# Antibody substitutions against a universal stress protein

The target is a universal stress protein from Enterobacterales. The binder, an antibody Fv, sits on a site formed mainly by a helix and a neighbouring strand.

Target sequence: MYNKILVPIDITEKSLAHLVMAHIQYLAEYEKAHIHFLAIIPTVPFYTTMGFGFAEKADSEQENVTKQLAEIIKEFNIPNDKYSAQVLMGTPRDEILRVAEEISADLIVIGSRRPGMSTYFLGSTASMVIQNSKISVLTVR

Starting Fv: VH: QVQLVQSGAEVKKPGASVKVSCKAFGYIITEHYTHWVRQAPGQGLEWVGWIAPDGGIYNYAQKFQGRVTMTRDTSISTAYMELSRLRSDDTAVYYCARLSSETHAFDIWGQGTMVTVSS VL: DIQMTQSPSSVSASVGDRVTIACRASESYNDYLNWYQQRPGKAPQLLIYAVSSLHSGVPSRFSGSGSGTDFTLTINSLQPEDFATYYCQQENYVTFTFGGGTKLEIK

The two are predicted to dock like this:
């Protein structure tokens, strides 16, 4: 049914990834779907100094996001030939919709907040993706 | 002795694909990002994209999204860049380069691979 | 993405001259502003990383300076081997951008 599935990952909210995990594992295994994981670093002004007089950094921002995404993907336990993964910088809603079109995705899967919060407060990104998507969006609660 | 050795020059027709290889010597490919940079004749350097040491995670410059694929085979310490739906303005020298985790600069470059796209 | 404006696009100079090349970024992200030298027919080579740090083996006549969005490469007492094209480069953590290049030619 679904052949290529876009799974946006917010590395700051790992619980959302865990919500979708069983669904994605099933789709990859039994539907032979290819899973495309996407992490987006929001475009914001960056302060060039966060330290206290040192120019030394242990890791770049790029390395930190990529390492965290890699760790999350391992938890999905999907064969290497069944997934791809990408890191982008930009507006999350816009990049999710653009990547979905670029890869010809037929489903976007998004974890959402627990009951007790209305769908209007699931996060502006998820809400706007649902409103503007040309393809099916599965929200998992 | 750290170096990157690329595959040889290629001549392609418009609409075809090309896959350039980049073999790493003297370091572990899964410890560094591998980048691809191209240079059209007489032009400046243009960043194409990167593939990460962990998980094969990537990012591409926007103009190449949908046409470029970066992969690697860690068993032979080799990174690959494939560019599809070639057109004449893809004619360029394609470099692979290592991003140093210490300096955050491209400290090791391959020798370059000339890709010529002509009818 | 960061846009990098590099000036001048070319400069003619004599051996022994001092040359200054400017690079301006559209946004300030970090201190990962780097300079590369490229001789005709060769791959680029790292000269300076982190604005002002000389890469191993680079002569002390090269220096980098700047902060924020404005950076410079200075070459003191030009030597014959310094006639090449120079590129600045910066990143915004996921994308990487080169300046347009400055061709340094012998007068």
């Amino acid at each position: 049914m679904y052949n290529k599935i876009l799974v946006p990952i917010d590395i700051t909210e790992k619980s959302l990834a865990h919500l979708v995990m069983a669904h994605i594992q099933y789709l990859a295994e039994y539907e032979k779907a290819h899973i495309h994981f996407l992490a987006i670093i929001p475009t914001v002004p960056f302060y060039t100094t966060m330290g206290f007089g040192f120019a030394e950094k242990a890791d770049s921002e790029q390395e930190n996001v990529t390492k965290q995404l890699a760790e999350i993907i391992k938890e999905f336990n999907i064969p290497n030939d069944k997934y791809s993964a990408q890191v982008l910088m930009g507006t999350p809603r816009d990049e999710i919709l653009r990547v979905a079109e670029e890869i010809s995705a037929d489903l976007i899967v998004i974890g959402s907040r627990r009951p007790g919060m209305s769908t209007y407060f699931l996060g502006s990104t998820a809400s706007m993706v649902i409103q503007n998507s040309k393809i099916s969006v599965l929200t998992v609660r | 002795q750290v170096q990157l050795v690329q595959s040889g020059a290629e001549v392609k027709k418009p609409g075809a694909s090309v896959k350039v290889s980049c073999k790493a010597f003297g370091y572990i490919i899964t410890e560094h990002y591998t980048h691809w940079v191209r240079q059209a004749p007489g032009q400046g350097l243009e960043w194409v994209g990167w593939i990460a040491p962990d998980g094969g995670i990537y990012n591409y410059a926007q103009k190449f999204q949908g046409r470029v694929t970066m992969t690697r085979d860690t068993s032979i310490s080799t990174a690959y860049m494939e560019l599809s739906r070639l057109r004449s303005d893809d004619t360029a020298v394609y470099y692979c380069a290592r991003l140093s985790s210490e300096t955050h600069a491209f400290d090791i470059w391959g020798q370059g691979t000339m890709v010529t796209v002509s009818s | 993405d960061i846009q990098m404006t590099q000036s001048p696009s070319s400069v003619s100079a004599s051996v022994g001259d001092r040359v200054t090349i400017a690079c301006r970024a559209s946004e300030s992200y970090n201190d990962y502003l780097n300079w590369y030298q490229q001789r005709p027919g060769k791959a680029p080579q790292l000269l300076i990383y982190a604005v002002s740090s000389l890469h191993s083996g680079v002569p002390s006549r090269f220096s980098g300076s700047g902060s924020g969005t404005d950076f410079t490469l200075t070459i003191n007492s030009l030597q014959p081997e310094d006639f090449a094209t120079y590129y600045c480069q910066q990143e915004n953590y996921v994308t990487f951008t080169f300046g347009g290049g400055t061709k340094l030619e012998i007068k």

All structures and binding changes here are computed predictions, not measurements. Numbering is sequential along each chain, without a standard antibody scheme. Antibody residues are marked VH or VL, and unmarked residues are the target's. Each trial is compared with the incumbent, the best design so far.

## Trial 1: VH p.Tyr58Asn + VL p.Ser28Asn

Problem: What do asparagines do in CDR-H2 and CDR-L1?

Solution: They are expected to reduce affinity sharply. VH Tyr58 lies against His36, Ala85 and Gln86 and forms backbone hydrogen bonds with Ala85 and Val87, while VL Ser28 only grazes Phe46. Losing the ring is the likelier cause, but the variant cannot be placed reliably.

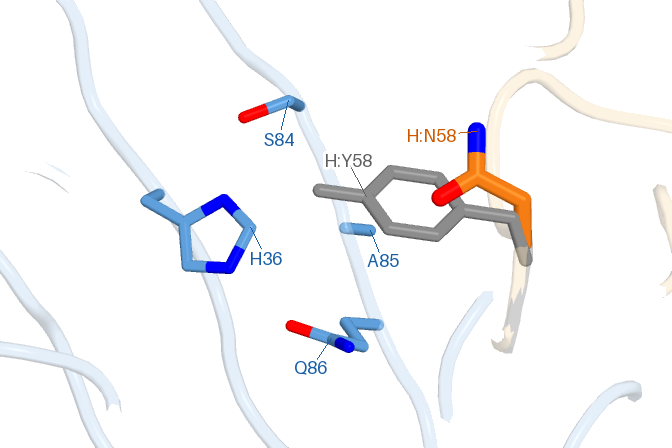
VH p.Tyr58Asn overlaid on the incumbent's pose near His36, Ala85 and Gln86, with the old side chain gray, the new orange and the target blue. Each close-up shows one of several predicted models, with close polar atoms joined by dashes; the description keeps to bonds found in a majority of the models.

## Trial 2: VH p.Trp50Gln + VH p.Asn59Trp

Problem: What if tryptophan changes places within CDR-H2?

Solution: A large drop in affinity is expected. VH Trp50 rests on Gln62 and VH Asn59 on Val87. The pair may open a gap at one spot and crowd the other, though the new contacts are uncertain.

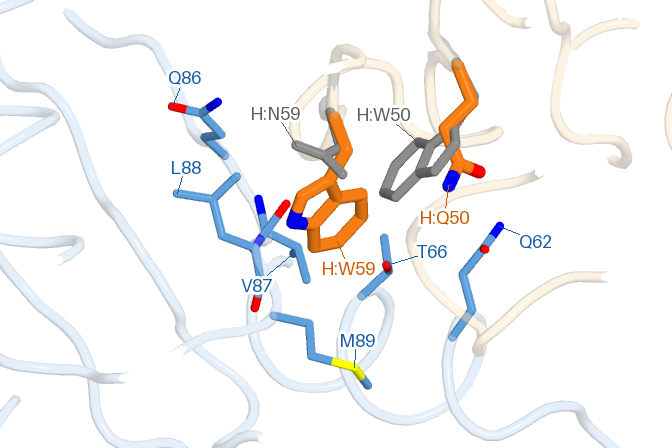
VH p.Trp50Gln + VH p.Asn59Trp overlaid on the incumbent's pose near Gln62 and Val87.

## Trial 3: VH p.Ser101Tyr

Problem: How does a larger CDR-H3 side chain fare?

Solution: It is expected to reduce affinity. Serine only brushes Glu63, whereas tyrosine packs against it. The added contact does not explain the loss.

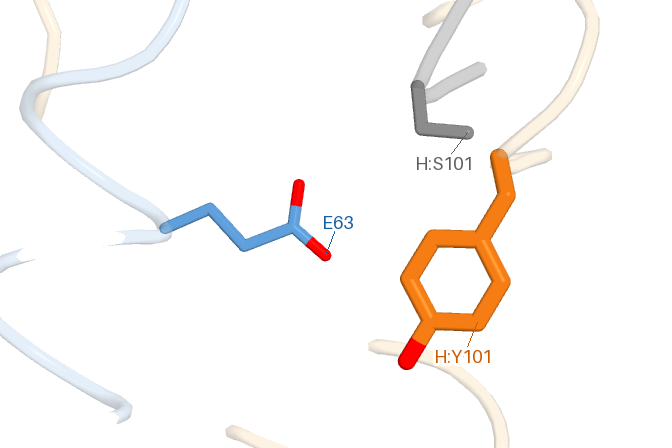
VH p.Ser101Tyr beside Glu63.

## Trial 4: VH p.Ile57Val + VH p.Tyr58Pro

Problem: What follows from adjacent valine and proline in CDR-H2?

Solution: Predicted affinity falls steeply, and no dependable pose emerges. VH Ile57 spans the helix (Thr66, Leu69, Ala70) and strand (Ala85 to Val87). Valine is shorter, and proline lacks an amide hydrogen, so both packing and backbone pairing may suffer.

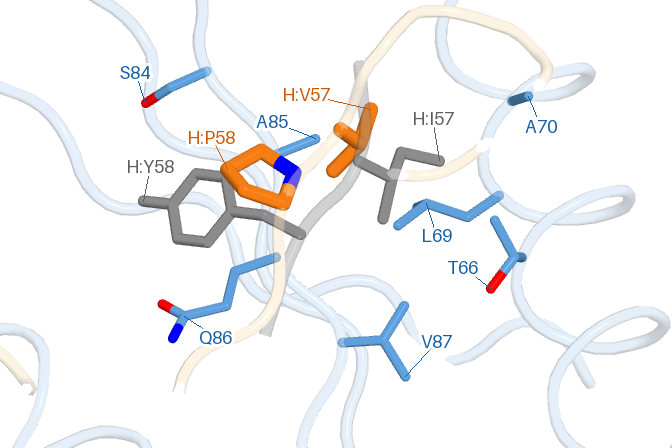
VH p.Ile57Val + VH p.Tyr58Pro overlaid on the incumbent's pose near Leu69, Ala85 and Val87.

## Trial 5: VH p.Tyr58Trp + VH p.Ser101Arg

Problem: What does extra bulk do in CDR-H2 and CDR-H3?

Solution: It is expected to reduce affinity greatly. Tryptophan may not fit tyrosine's place by His36 and Gln86, or arginine may be too large beside Glu63 despite its opposite charge. Without a trustworthy pose, neither idea can be checked.

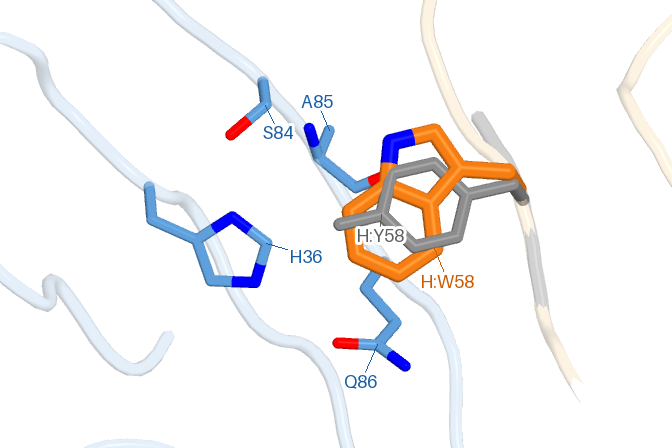
VH p.Tyr58Trp overlaid on the incumbent's pose near His36 and Gln86.

## Trial 6: VH p.Asp54Ile + VH p.Tyr58Lys

Problem: What if CDR-H2 loses an acid and gains a base?

Solution: Much weaker binding is predicted, with the placement unresolved. VH Asp54 lightly touches Lys67 and Ala70. Isoleucine may forfeit attraction to Lys67, while the new lysine offers the strand no flat ring.

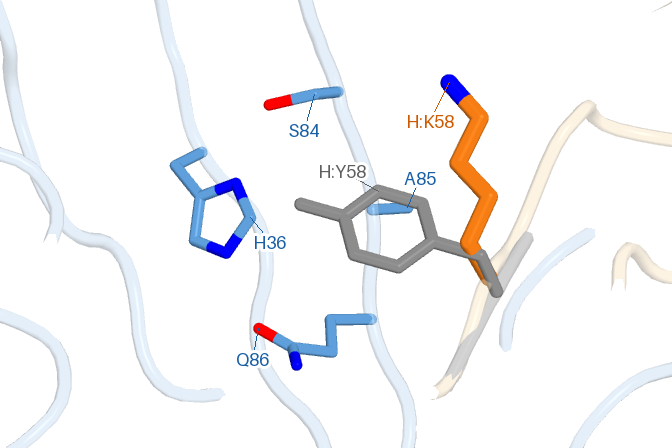
VH p.Tyr58Lys overlaid on the incumbent's pose near His36 and Gln86.

## Trial 7: VH p.Tyr33Val + VH p.Trp50Ser

Problem: How do smaller residues fare in CDR-H1 and CDR-H2?

Solution: The pair is expected to reduce affinity severely. Both original rings cover Gln62, and VH Tyr33 also meets Glu63 and hydrogen-bonds to Thr66. Small side chains probably leave the helix uncovered, although the modelled complex is unreliable.

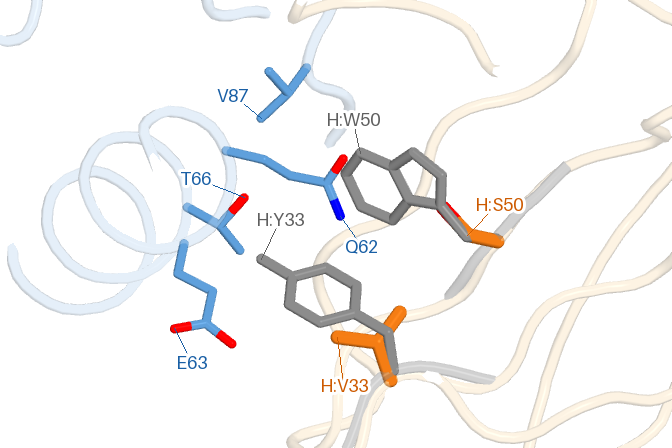
VH p.Tyr33Val + VH p.Trp50Ser overlaid on the incumbent's pose near Gln62, Glu63 and Thr66.

## Trial 8: VH p.Tyr58Thr

Problem: What does threonine alone do at this CDR-H2 position?

Solution: Expected affinity drops sharply, leaving no credible pose. This isolates VH Tyr58 and suggests that its ring, lying on His36, Ala85 and Gln86, supports the backbone pairing with the strand.

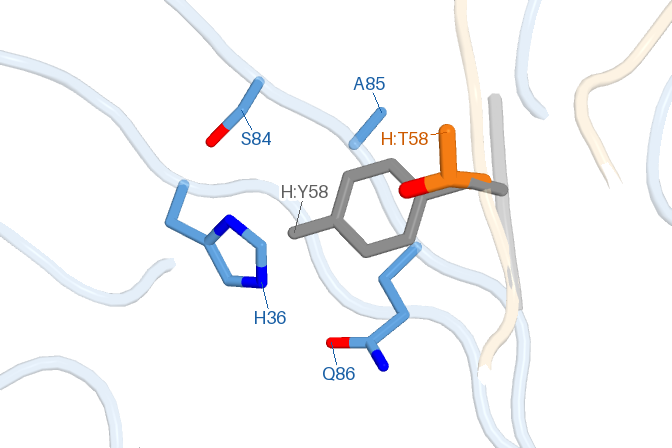
VH p.Tyr58Thr overlaid on the incumbent's pose near His36, Ala85 and Gln86.

## Trial 9: VH p.Asp54Ser + VL p.Tyr93Arg

Problem: What comes of serine in CDR-H2 and arginine in CDR-L3?

Solution: Together they are expected to reduce affinity greatly. VH Asp54 is peripheral, but VL Tyr93 contacts Phe46, Glu61, Gln62 and Met89. Arginine may suit that partly nonpolar patch poorly, though its contacts cannot be established.

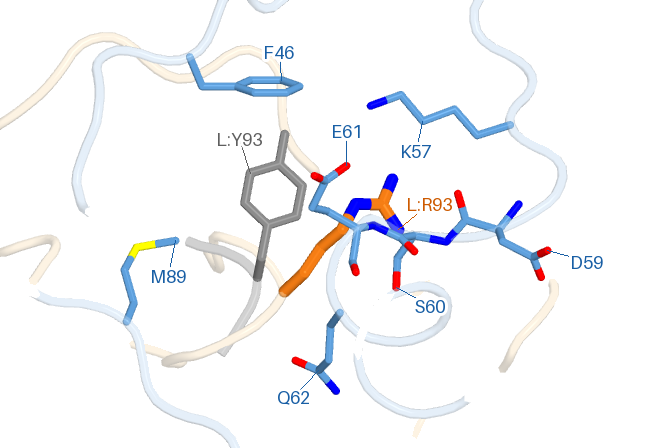
VL p.Tyr93Arg overlaid on the incumbent's pose near Phe46, Glu61 and Met89.

## Trial 10: VL p.Tyr29Phe

Problem: What happens when CDR-L1 loses a hydroxyl?

Solution: The substitution is expected to enhance affinity, and this variant replaces the start as incumbent. Tyrosine skims Val44, Phe46 and Met89, while phenylalanine makes no lasting target contact. The contacts leave the gain unexplained.

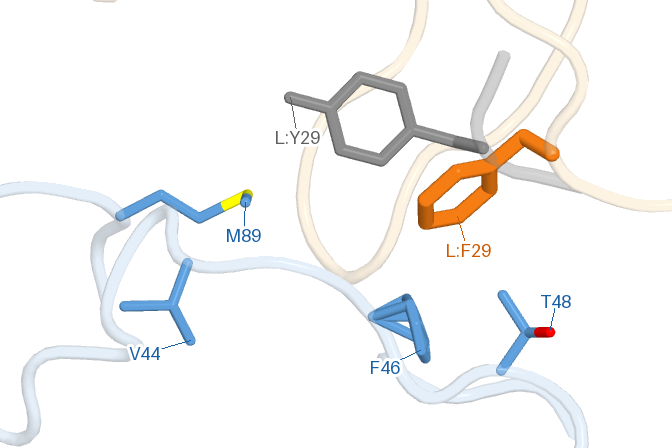
VL p.Tyr29Phe with Val44, Phe46 and Met89.

## Trial 11: VH p.Tyr33Phe + VL p.Asn92Phe

Problem: How do phenylalanines fare in CDR-H1 and CDR-L3?

Solution: Predicted affinity rises, and both are carried forward. VH Phe33 still covers Gln62, Glu63 and Thr66 but gives up tyrosine's hydrogen bonds to Thr66 and the Gln62 backbone. VL Phe92 settles against Met89, which asparagine hardly reaches, and VL Thr95 joins it there. Burying the nonpolar methionine may help, but neither substitution is tested alone.

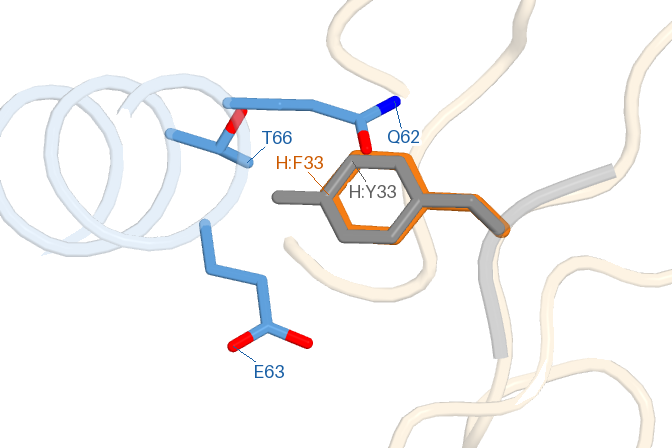
VH p.Tyr33Phe beside Gln62, Glu63 and Thr66.

## Trial 12: VH p.Leu99Tyr + VL p.Glu91Lys

Problem: What do a CDR-H3 tyrosine and a CDR-L3 charge reversal do?

Solution: They are expected to enhance affinity, and both join the incumbent. VH Leu99 just reaches Gln62, whereas tyrosine hydrogen-bonds to Gln62 and Glu63 and leans on the latter. VL Glu91 hydrogen-bonds to Ser60 and the Gln62 backbone. Lysine forms salt bridges with Glu61 and Glu63 and a hydrogen bond to Gln62.

Elsewhere, VH Trp50 and VH Ala52 gain contact with Thr66, and VL Phe29 with Lys57, while VH Tyr58 leaves His36 and VH His104 leaves Ser60. A better match to the acidic patch plausibly explains the pair's gain.

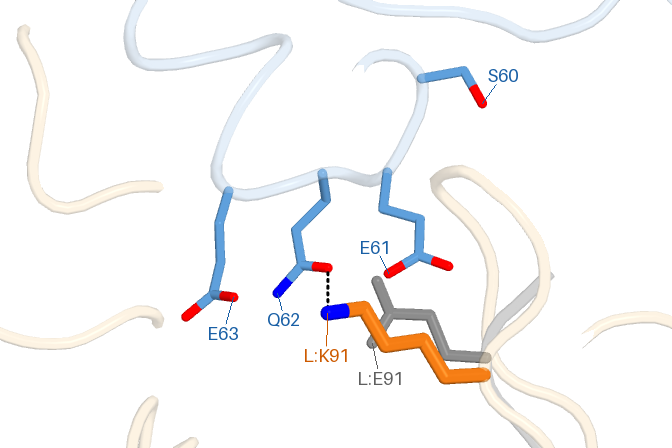
VL p.Glu91Lys beside Glu61, Gln62 and Glu63.

## Trial 13: VH p.Ile57Leu

Problem: What does moving a side-chain branch do in CDR-H2?

Solution: It is expected to reduce affinity sharply. Leucine keeps Thr66, Leu69, Ala70 and Ala85 but loses Val87. VL Lys91 gains packing with Gln62, yet CDR-L1 loses contacts with Lys57 and Glu61. Since both isomers are hydrophobic, shape probably matters here.

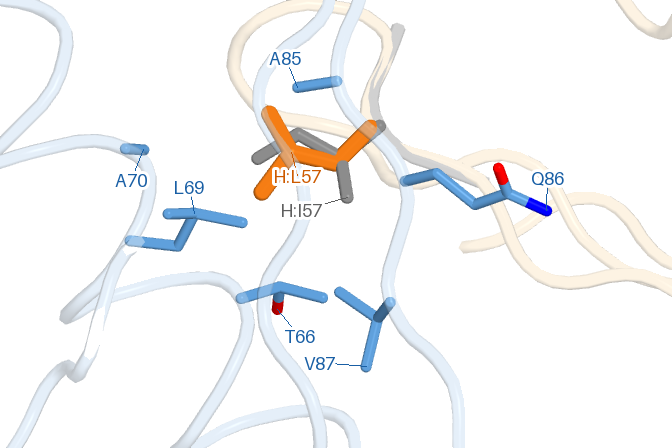
VH p.Ile57Leu among Thr66, Leu69, Ala85 and Val87.

## Trial 14: VH p.Tyr99Ser + VL p.Lys91Leu

Problem: What follows from serine in CDR-H3 and leucine in CDR-L3?

Solution: Lower affinity is expected, so the incumbent stays. Serine loses tyrosine's hydrogen bonds to Gln62 and Glu63, and leucine touches Gln62 without lysine's salt bridges. CDR-L1 also loses contacts with Lys57 and Glu61. Added packing against His36 and Ser60 apparently cannot replace the polar network.

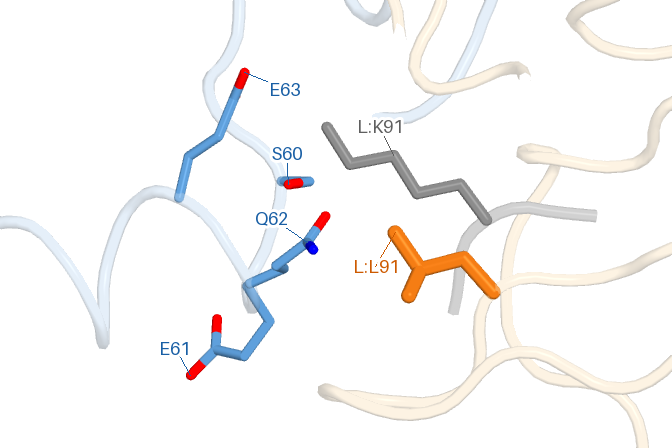
VL p.Lys91Leu beside Glu61, Gln62 and Glu63.

## The final design and what the target favors

The best design comes from trial 12 and is expected to have much higher affinity than the start. It carries VH p.Tyr33Phe + VH p.Leu99Tyr + VL p.Tyr29Phe + VL p.Glu91Lys + VL p.Asn92Phe.

Final Fv: VH: QVQLVQSGAEVKKPGASVKVSCKAFGYIITEHFTHWVRQAPGQGLEWVGWIAPDGGIYNYAQKFQGRVTMTRDTSISTAYMELSRLRSDDTAVYYCARYSSETHAFDIWGQGTMVTVSS VL: DIQMTQSPSSVSASVGDRVTIACRASESFNDYLNWYQQRPGKAPQLLIYAVSSLHSGVPSRFSGSGSGTDFTLTINSLQPEDFATYYCQQKFYVTFTFGGGTKLEIK

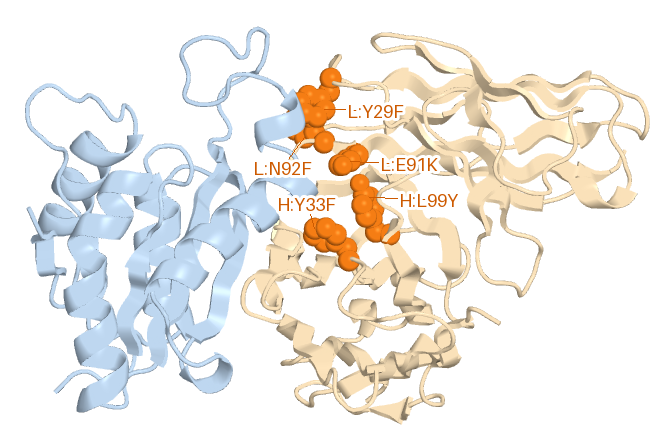
The final complex, with the target pale blue, the binder pale orange and side chains that differ from the start as orange spheres.

The predictions favor isoleucine at VH 57, spanning helix and strand, and tyrosine at VH 58, paired with the strand. They also prefer phenylalanine to tyrosine at VL 29. Paired substitutions point less directly to aromatic rings at VH 33 and VH 50 over the helix and at VL 92 and VL 93 around Met89. They likewise support a hydrogen-bonding tyrosine at VH 99 with a positive lysine at VL 91, facing Glu61 to Glu63.

The predictions argue against reshaping VH Ile57, replacing VH Tyr58, stripping the interface of its rings or enlarging VH Ser101.